Q: The target is the phycocyanin PC645 beta subunit from Chroomonas sp.: MLDAFSRVVTSADSKAAYVGGADLQALKKFVSEGNKRLDAVNAIVSNASCIVSDAVSGMICENPALISPSGNCYTNRRMAACLRDAEIILRYVSYSLLSGDSSVLEDRCLGGLKETYASLGVPAAGNARAVGIMKATCVGFINNTSNQKKLSTPAGDCSALASECAGYFDKVTSALA

The starting minibinder is: NDLSEEELEIQFEFRAFLRRLRAILNLMERRISDPFDRDIFRYFLEEFDRMVEEFEEFFGLDQ

Modelled complex:
Amino acid sequence: MLDAFSRVVTSADSKAAYVGGADLQALKKFVSEGNKRLDAVNAIVSNASCIVSDAVSGMICENPALISPSGNCYTNRRMAACLRDAEIILRYVSYSLLSGDSSVLEDRCLGGLKETYASLGVPAAGNARAVGIMKATCVGFINNTSNQKKLSTPAGDCSALASECAGYFDKVTSALA
Amino acid sequence: NDLSEEELEIQFEFRAFLRRLRAILNLMERRISDPFDRDIFRYFLEEFDRMVEEFEEFFGLDQ
Repeated sequence: MLDAFSRVVTSADSKAAYVGGADLQALKKFVSEGNKRLDAVNAIVSNASCIVSDAVSGMICENPALISPSGNCYTNRRMAACLRDAEIILRYVSYSLLSGDSSVLEDRCLGGLKETYASLGVPAAGNARAVGIMKATCVGFINNTSNQKKLSTPAGDCSALASECAGYFDKVTSALA
Repeated sequence: NDLSEEELEIQFEFRAFLRRLRAILNLMERRISDPFDRDIFRYFLEEFDRMVEEFEEFFGLDQ
């Protein structure tokens, strides 16, 4: 997303031309699509603590053994680590959604995640259910921003952004498998 | 300085977009507690600054 405006300006400069109607339409489209993307990112970032806590709580509700003495979330320290790991994943998904590509997620988050879990002996699937719950919640937020905007601005289809966001979470799930 | 009505509208909308983007970047920055994210956020701020410069150059505002 952030590179798209640069490409429009660079194209006009390389043609040694005044920006015409086609370039103005590209800028209008960039702003329109950019505002939809910012709405999606803001919904996630503004609710990050709630998204994380709900996902970890839901995972534990489905698998109470996680908070038994042998469980990965047993003790305040281990519970804090579970929450921290989920927050890191959500943060890198939000970076990917802002930039419009998964390079930061793949290079900085996923590159070490699988290796760290293996070296610590923690099951790679330990937070996979929390990732799935965060995916569903974030997709819901993105689709809901489209519905809410019917009342104050022209409605836009955000299904492509919801699918993009889901794809980032799917990359995390695949890395954990 | 004879910007069309369409050019003035997109300039205004683009400025509003930049303000929103900066506000979201500020929100994300306040949540950073790990120096590991520092380089990623520096990249975003540099890209934002470059976008502002290109916006100003495009509309002849860079004085």

Where do they meet?

A: Two binder helices lie across a mostly helical surface. On the first, F14 and F17 cover the area around target F5, F30 and L38, while M28 reaches target V45, Y95 and L98. On the second, F44 also meets target Y95 and L98, and D37 pairs with target R91. All structures and outcomes here are computed predictions, untested by experiment.

Q: What does I10A do in the first helix?

A: Predicted affinity falls sharply. Isoleucine rests against target K28, and with alanine the binder has no reliable placement. Lost nonpolar contact may matter in this sequence.

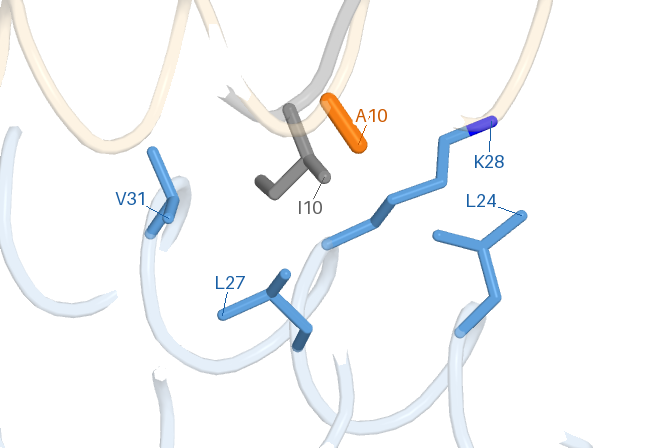
I10A near target L24, L27, K28 and V31, with the old side chain gray, the new one orange and target residues blue. Each close-up shows one of several predicted models, with close polar atoms joined by dashes; the text follows the consensus of the predictions, so the two can differ.

Q: And M28L/R31W/I32A, where that helix runs into the loop?

A: The calculation strongly disfavors it. M28 originally touches target V45, S94, Y95 and L98, while R31 and I32 only graze the surface. The mutant has no dependable pose, and no single substitution can be blamed.

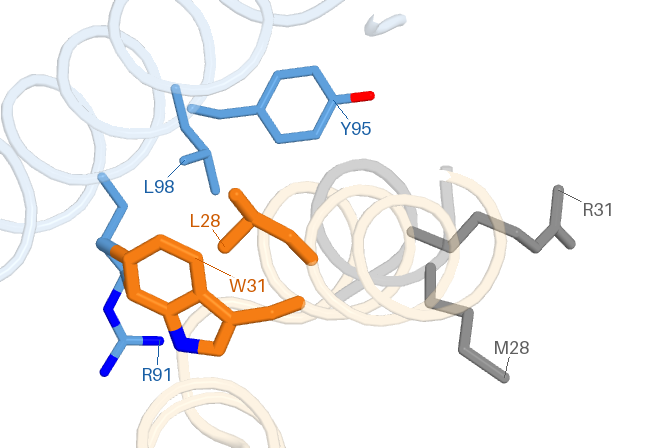
M28L and R31W with target R91, Y95 and L98, the old binder overlaid on the new pose.

Q: What about F14Y?

A: Predicted affinity is essentially unchanged. Either ring contacts target F5, F30 and V31, so the hydroxyl seems tolerated without adding anything.

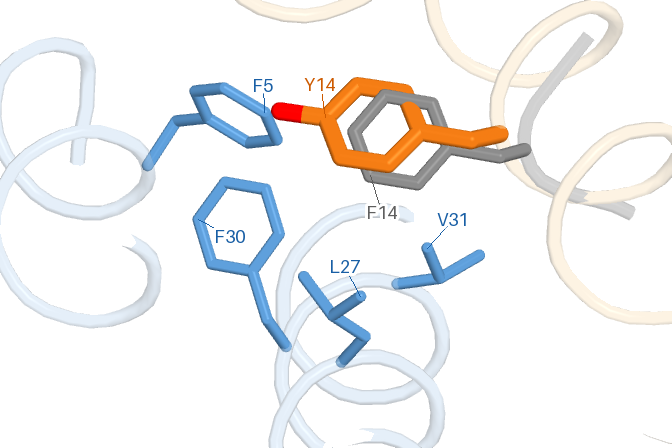
F14Y with target F5, L27, F30 and V31.

Q: How does L27A/R31W/F55A fare?

A: It is expected to be a weaker binder. W31 spreads over target V45, A48, R91 and S94, and A55 meets target V9, but A27 scarcely reaches target V45, and binder F14 loses target F30 and V31. Those losses may outweigh the gains.

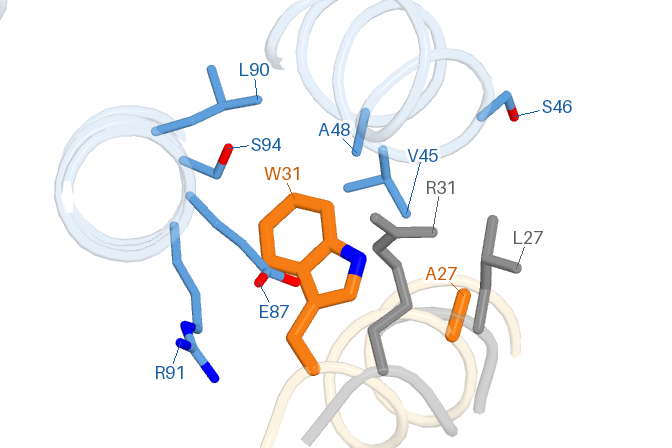
R31W and L27A with target V45, A48, R91 and S94.

Q: And M28L alone?

A: It is predicted to diminish binding greatly, leaving no convincing pose. Branched leucine perhaps cannot follow flexible methionine into the space among target V45, S94, Y95 and L98.

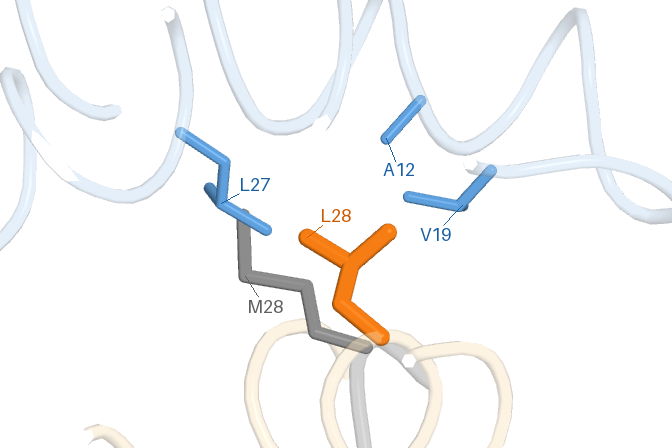
M28L with target A12, V19 and L27, the old binder overlaid on the new pose.

Q: What happens with F44T in the second helix?

A: The modelled interface deteriorates badly. Phenylalanine lies against target L2, Y95 and L98, whereas threonine meets target F5 and V9 in a shifted pose, and binder F14 leaves target F5 and F30. A small polar residue probably cannot replace this hydrophobic anchor.

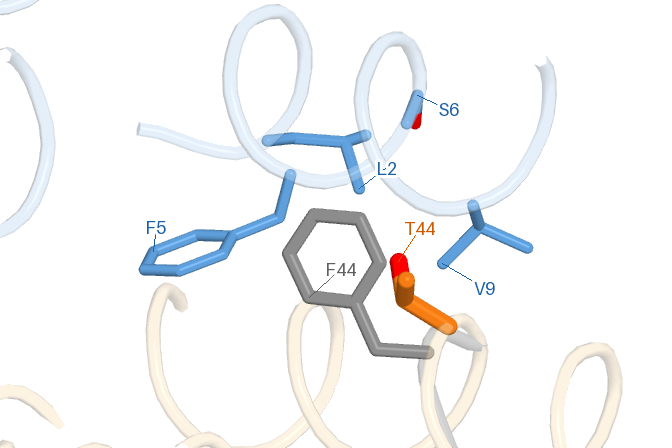
F44T with target L2, F5, S6 and V9, the old binder overlaid on the new pose.

Q: What about D37Q?

A: Predicted affinity rises, and this mutant replaces the starting design as the reference. Glutamine keeps the hydrogen bond to target Y92 but gives up the one to target Y95 and the salt bridge with target R91. Binder R31 gains contact with target A48 and a backbone hydrogen bond to target R91, so a neutral amide may let this region settle better.

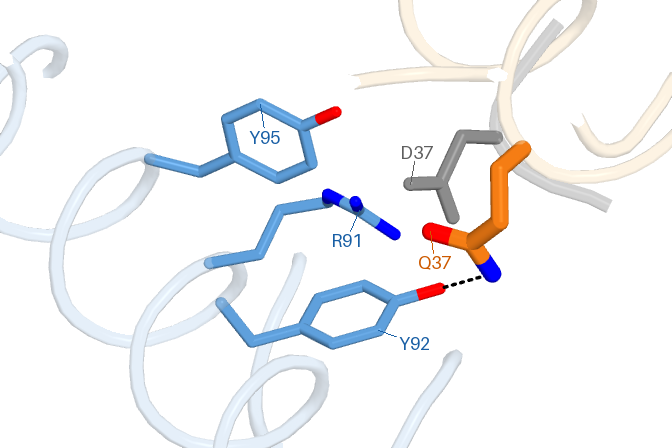
D37Q with target R91, Y92 and Y95.

Q: From there, what does I24T/R31W/Q37D do?

A: The calculation disfavors it. T24 adds a hydrogen bond to target N42, and W31 covers more surface but loses arginine's salt bridge with target E87. D37 again pairs with target R91. Undoing the earlier gain plausibly contributes, though the effects are not separated.

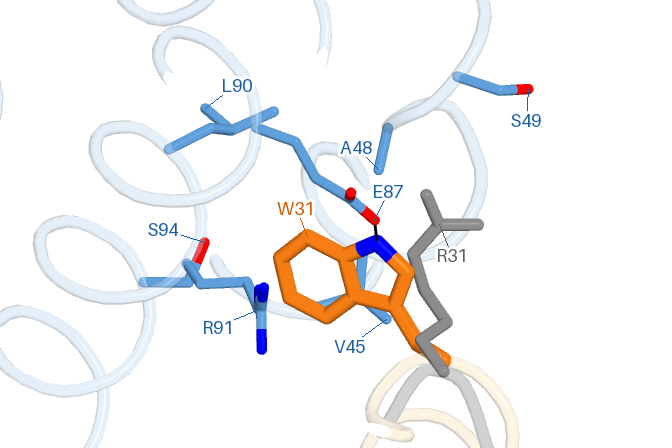
R31W with target V45, A48, S49, E87 and R91.

Q: And I32A by itself?

A: This mutant is expected to be a much weaker binder, with no settled placement. I32 only brushes target R91 and Y95 from the loop, so its contacts do not explain the drop.

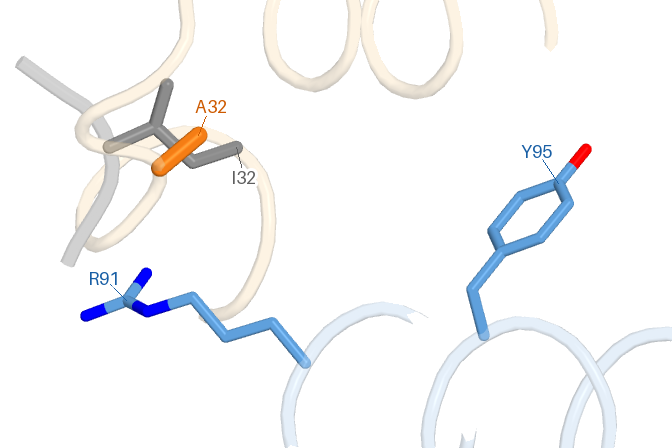
I32A with target R91 and Y95.

Q: How about F41V?

A: The modelled interface improves slightly, making this the reference. Both side chains touch target Y95. Binder M28 and R30 gain backbone hydrogen bonds to target R91, while Q37 loses its bond to target Y92. The smaller residue may allow a subtle repositioning.

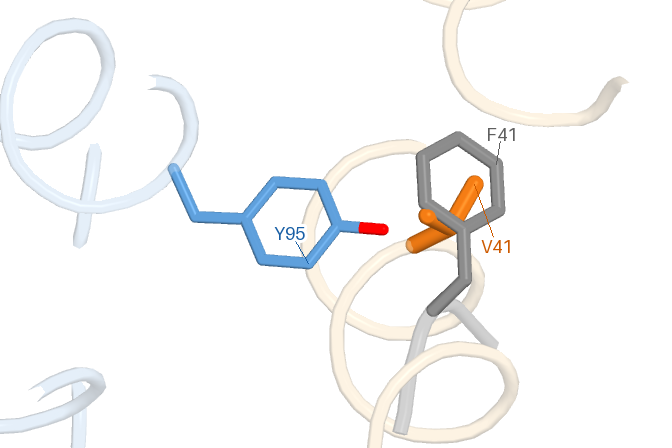
F41V with target Y95.

Q: What does M51L change?

A: Predicted affinity holds about level. Leucine keeps methionine's contact with target F5 but not target F30, while binder R20 gains hydrogen bonds to the backbone of target L151 and S152. These shifts may cancel out, and M51 stays.

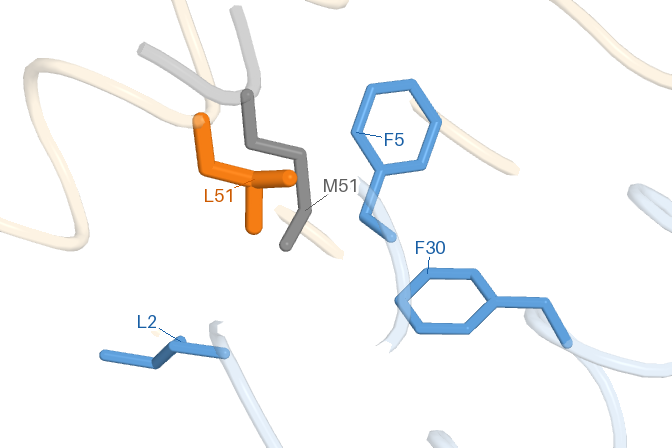
M51L with target L2, F5 and F30.

Q: And I10A/R31W/I32A?

A: It is slightly favored by the calculation and becomes the reference. W31 keeps the backbone hydrogen bond to target R91, adds a hydrogen bond to target E87, and lies across target V45, A48 and L90. A10 retains target K28 but loses target L24 and L27, and A32 stays peripheral. Binder S33 and Q37 gain hydrogen bonds to target R91. Each alanine is strongly disfavored alone in an earlier reference, so context evidently matters, but no one substitution earns the credit.

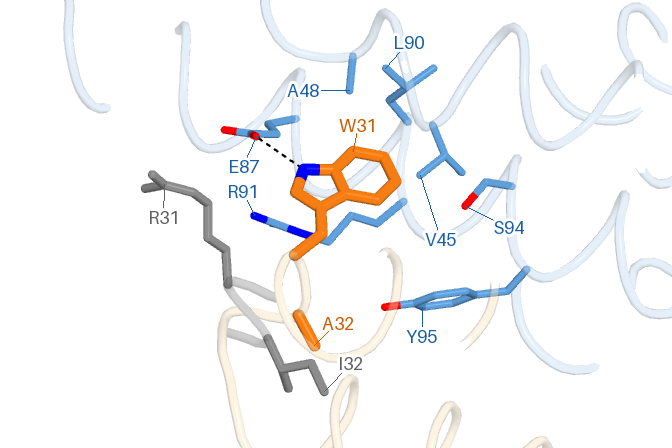
R31W and I32A with target V45, A48, E87, L90, R91 and Y95.

Q: What about F36E?

A: The calculation shows no real preference. Glutamate forms a salt bridge with target R108, which phenylalanine hardly reaches. The cost of taking charges out of water may offset the pairing, and F36 stays.

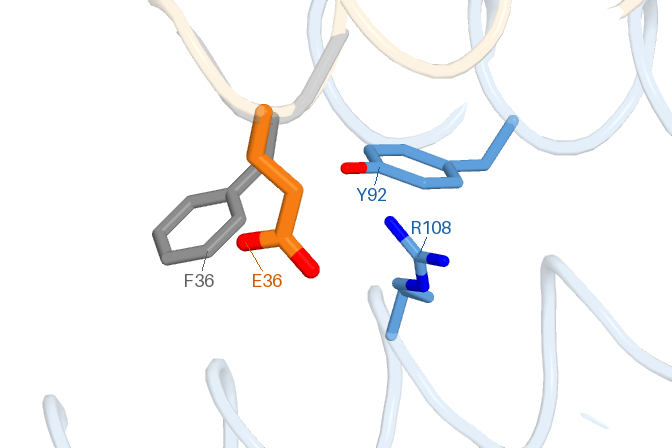
F36E with target Y92 and R108.

Q: How does F17S/L27Q/A32W turn out?

A: Predicted affinity falls steeply, and no trustworthy pose emerges. The mutant removes a ring that covers target M1, F30, G34, N35 and L38, puts a polar group beside target V45 and adds bulk to the loop. Any of these could contribute.

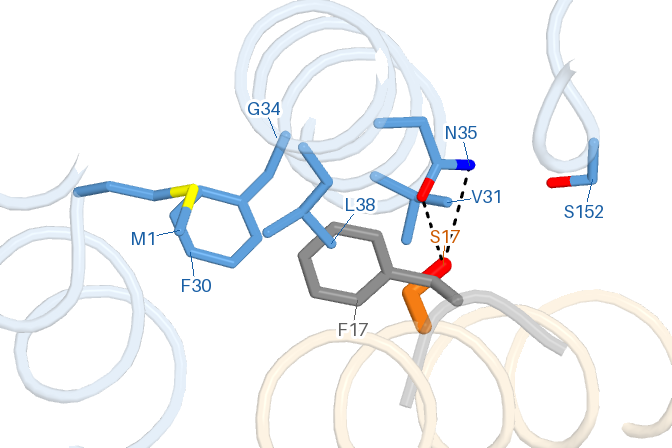
F17S with target M1, F30, G34, N35 and L38.

Q: And L27A alone?

A: Expected binding is about the same. Alanine largely gives up leucine's contact with target V45, suggesting that this contact is dispensable here. The reference keeps L27.

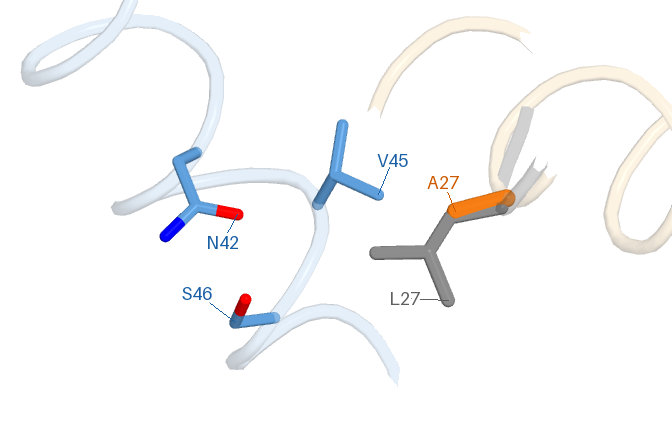
L27A with target N42, V45 and S46.

Q: What does W31F do?

A: Predicted affinity hardly moves, so W31 stays. Phenylalanine keeps the backbone hydrogen bond to target R91 but loses the broad packing and the bond to target E87. The contacts do not explain why this costs so little.

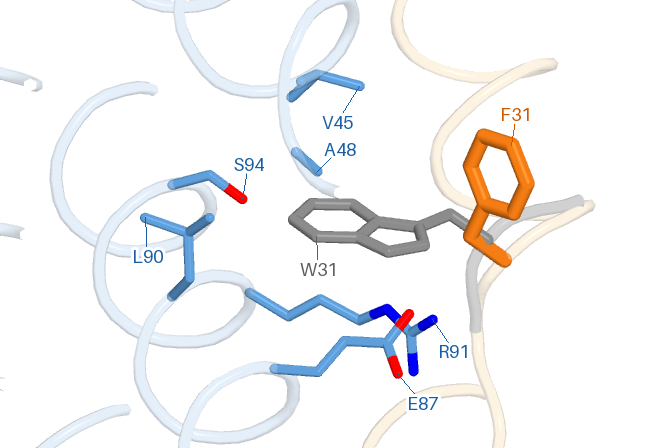
W31F with target V45, A48, E87, L90 and R91.

Q: And F59L, near the end of the second helix?

A: It is predicted to diminish binding slightly. Phenylalanine touches target L27, whereas leucine merely skims target V19, and binder F58 also loses target L27. The larger ring probably reaches this hydrophobic edge better.

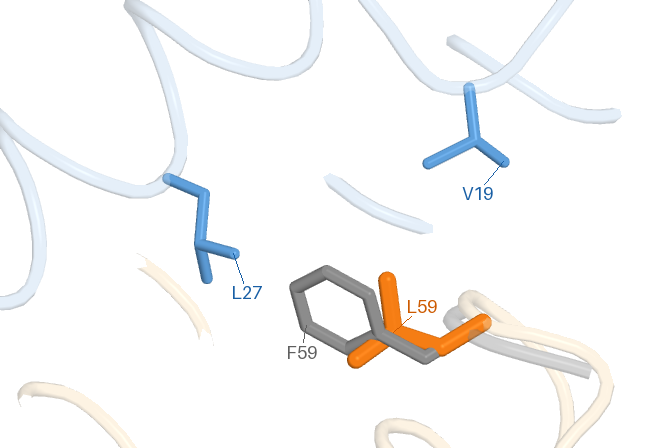
F59L with target V19 and L27.

Q: Which design comes out best overall?

A: The one carrying I10A/R31W/I32A/D37Q/F41V, which has a confidently modelled interface and is expected to be a far stronger binder than the start: NDLSEEELEAQFEFRAFLRRLRAILNLMERWASDPFQRDIVRYFLEEFDRMVEEFEEFFGLDQ

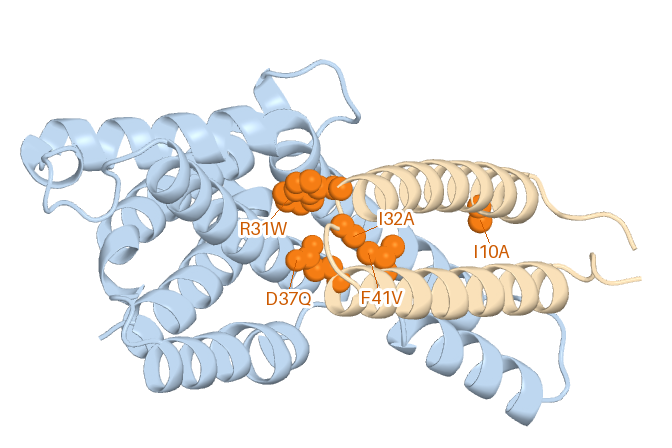
The final complex, with the target pale blue, the binder pale orange and side chains that differ from the start as orange spheres.

Q: What does this target want from a binder?

A: The predictions favor methionine at binder position 28 and a large hydrophobic ring at 44, both against target Y95 and L98. Aromatic residues at 14 and 17 cover the patch around target F30, with tyrosine tolerated at 14, and phenylalanine is mildly preferred at 59.

Around target R91, Y92 and Y95, they favor glutamine over aspartate at binder position 37 and, slightly, valine over phenylalanine at 41. Tryptophan and phenylalanine serve about equally at 31 in the best design, and positions 27, 36 and 51 tolerate the substitutions tried.

They argue against leucine at 28, threonine at 44, and alanine at 10 or 32 outside the combination that accommodates them. An added salt bridge or hydrogen bond is not enough by itself to raise predicted affinity.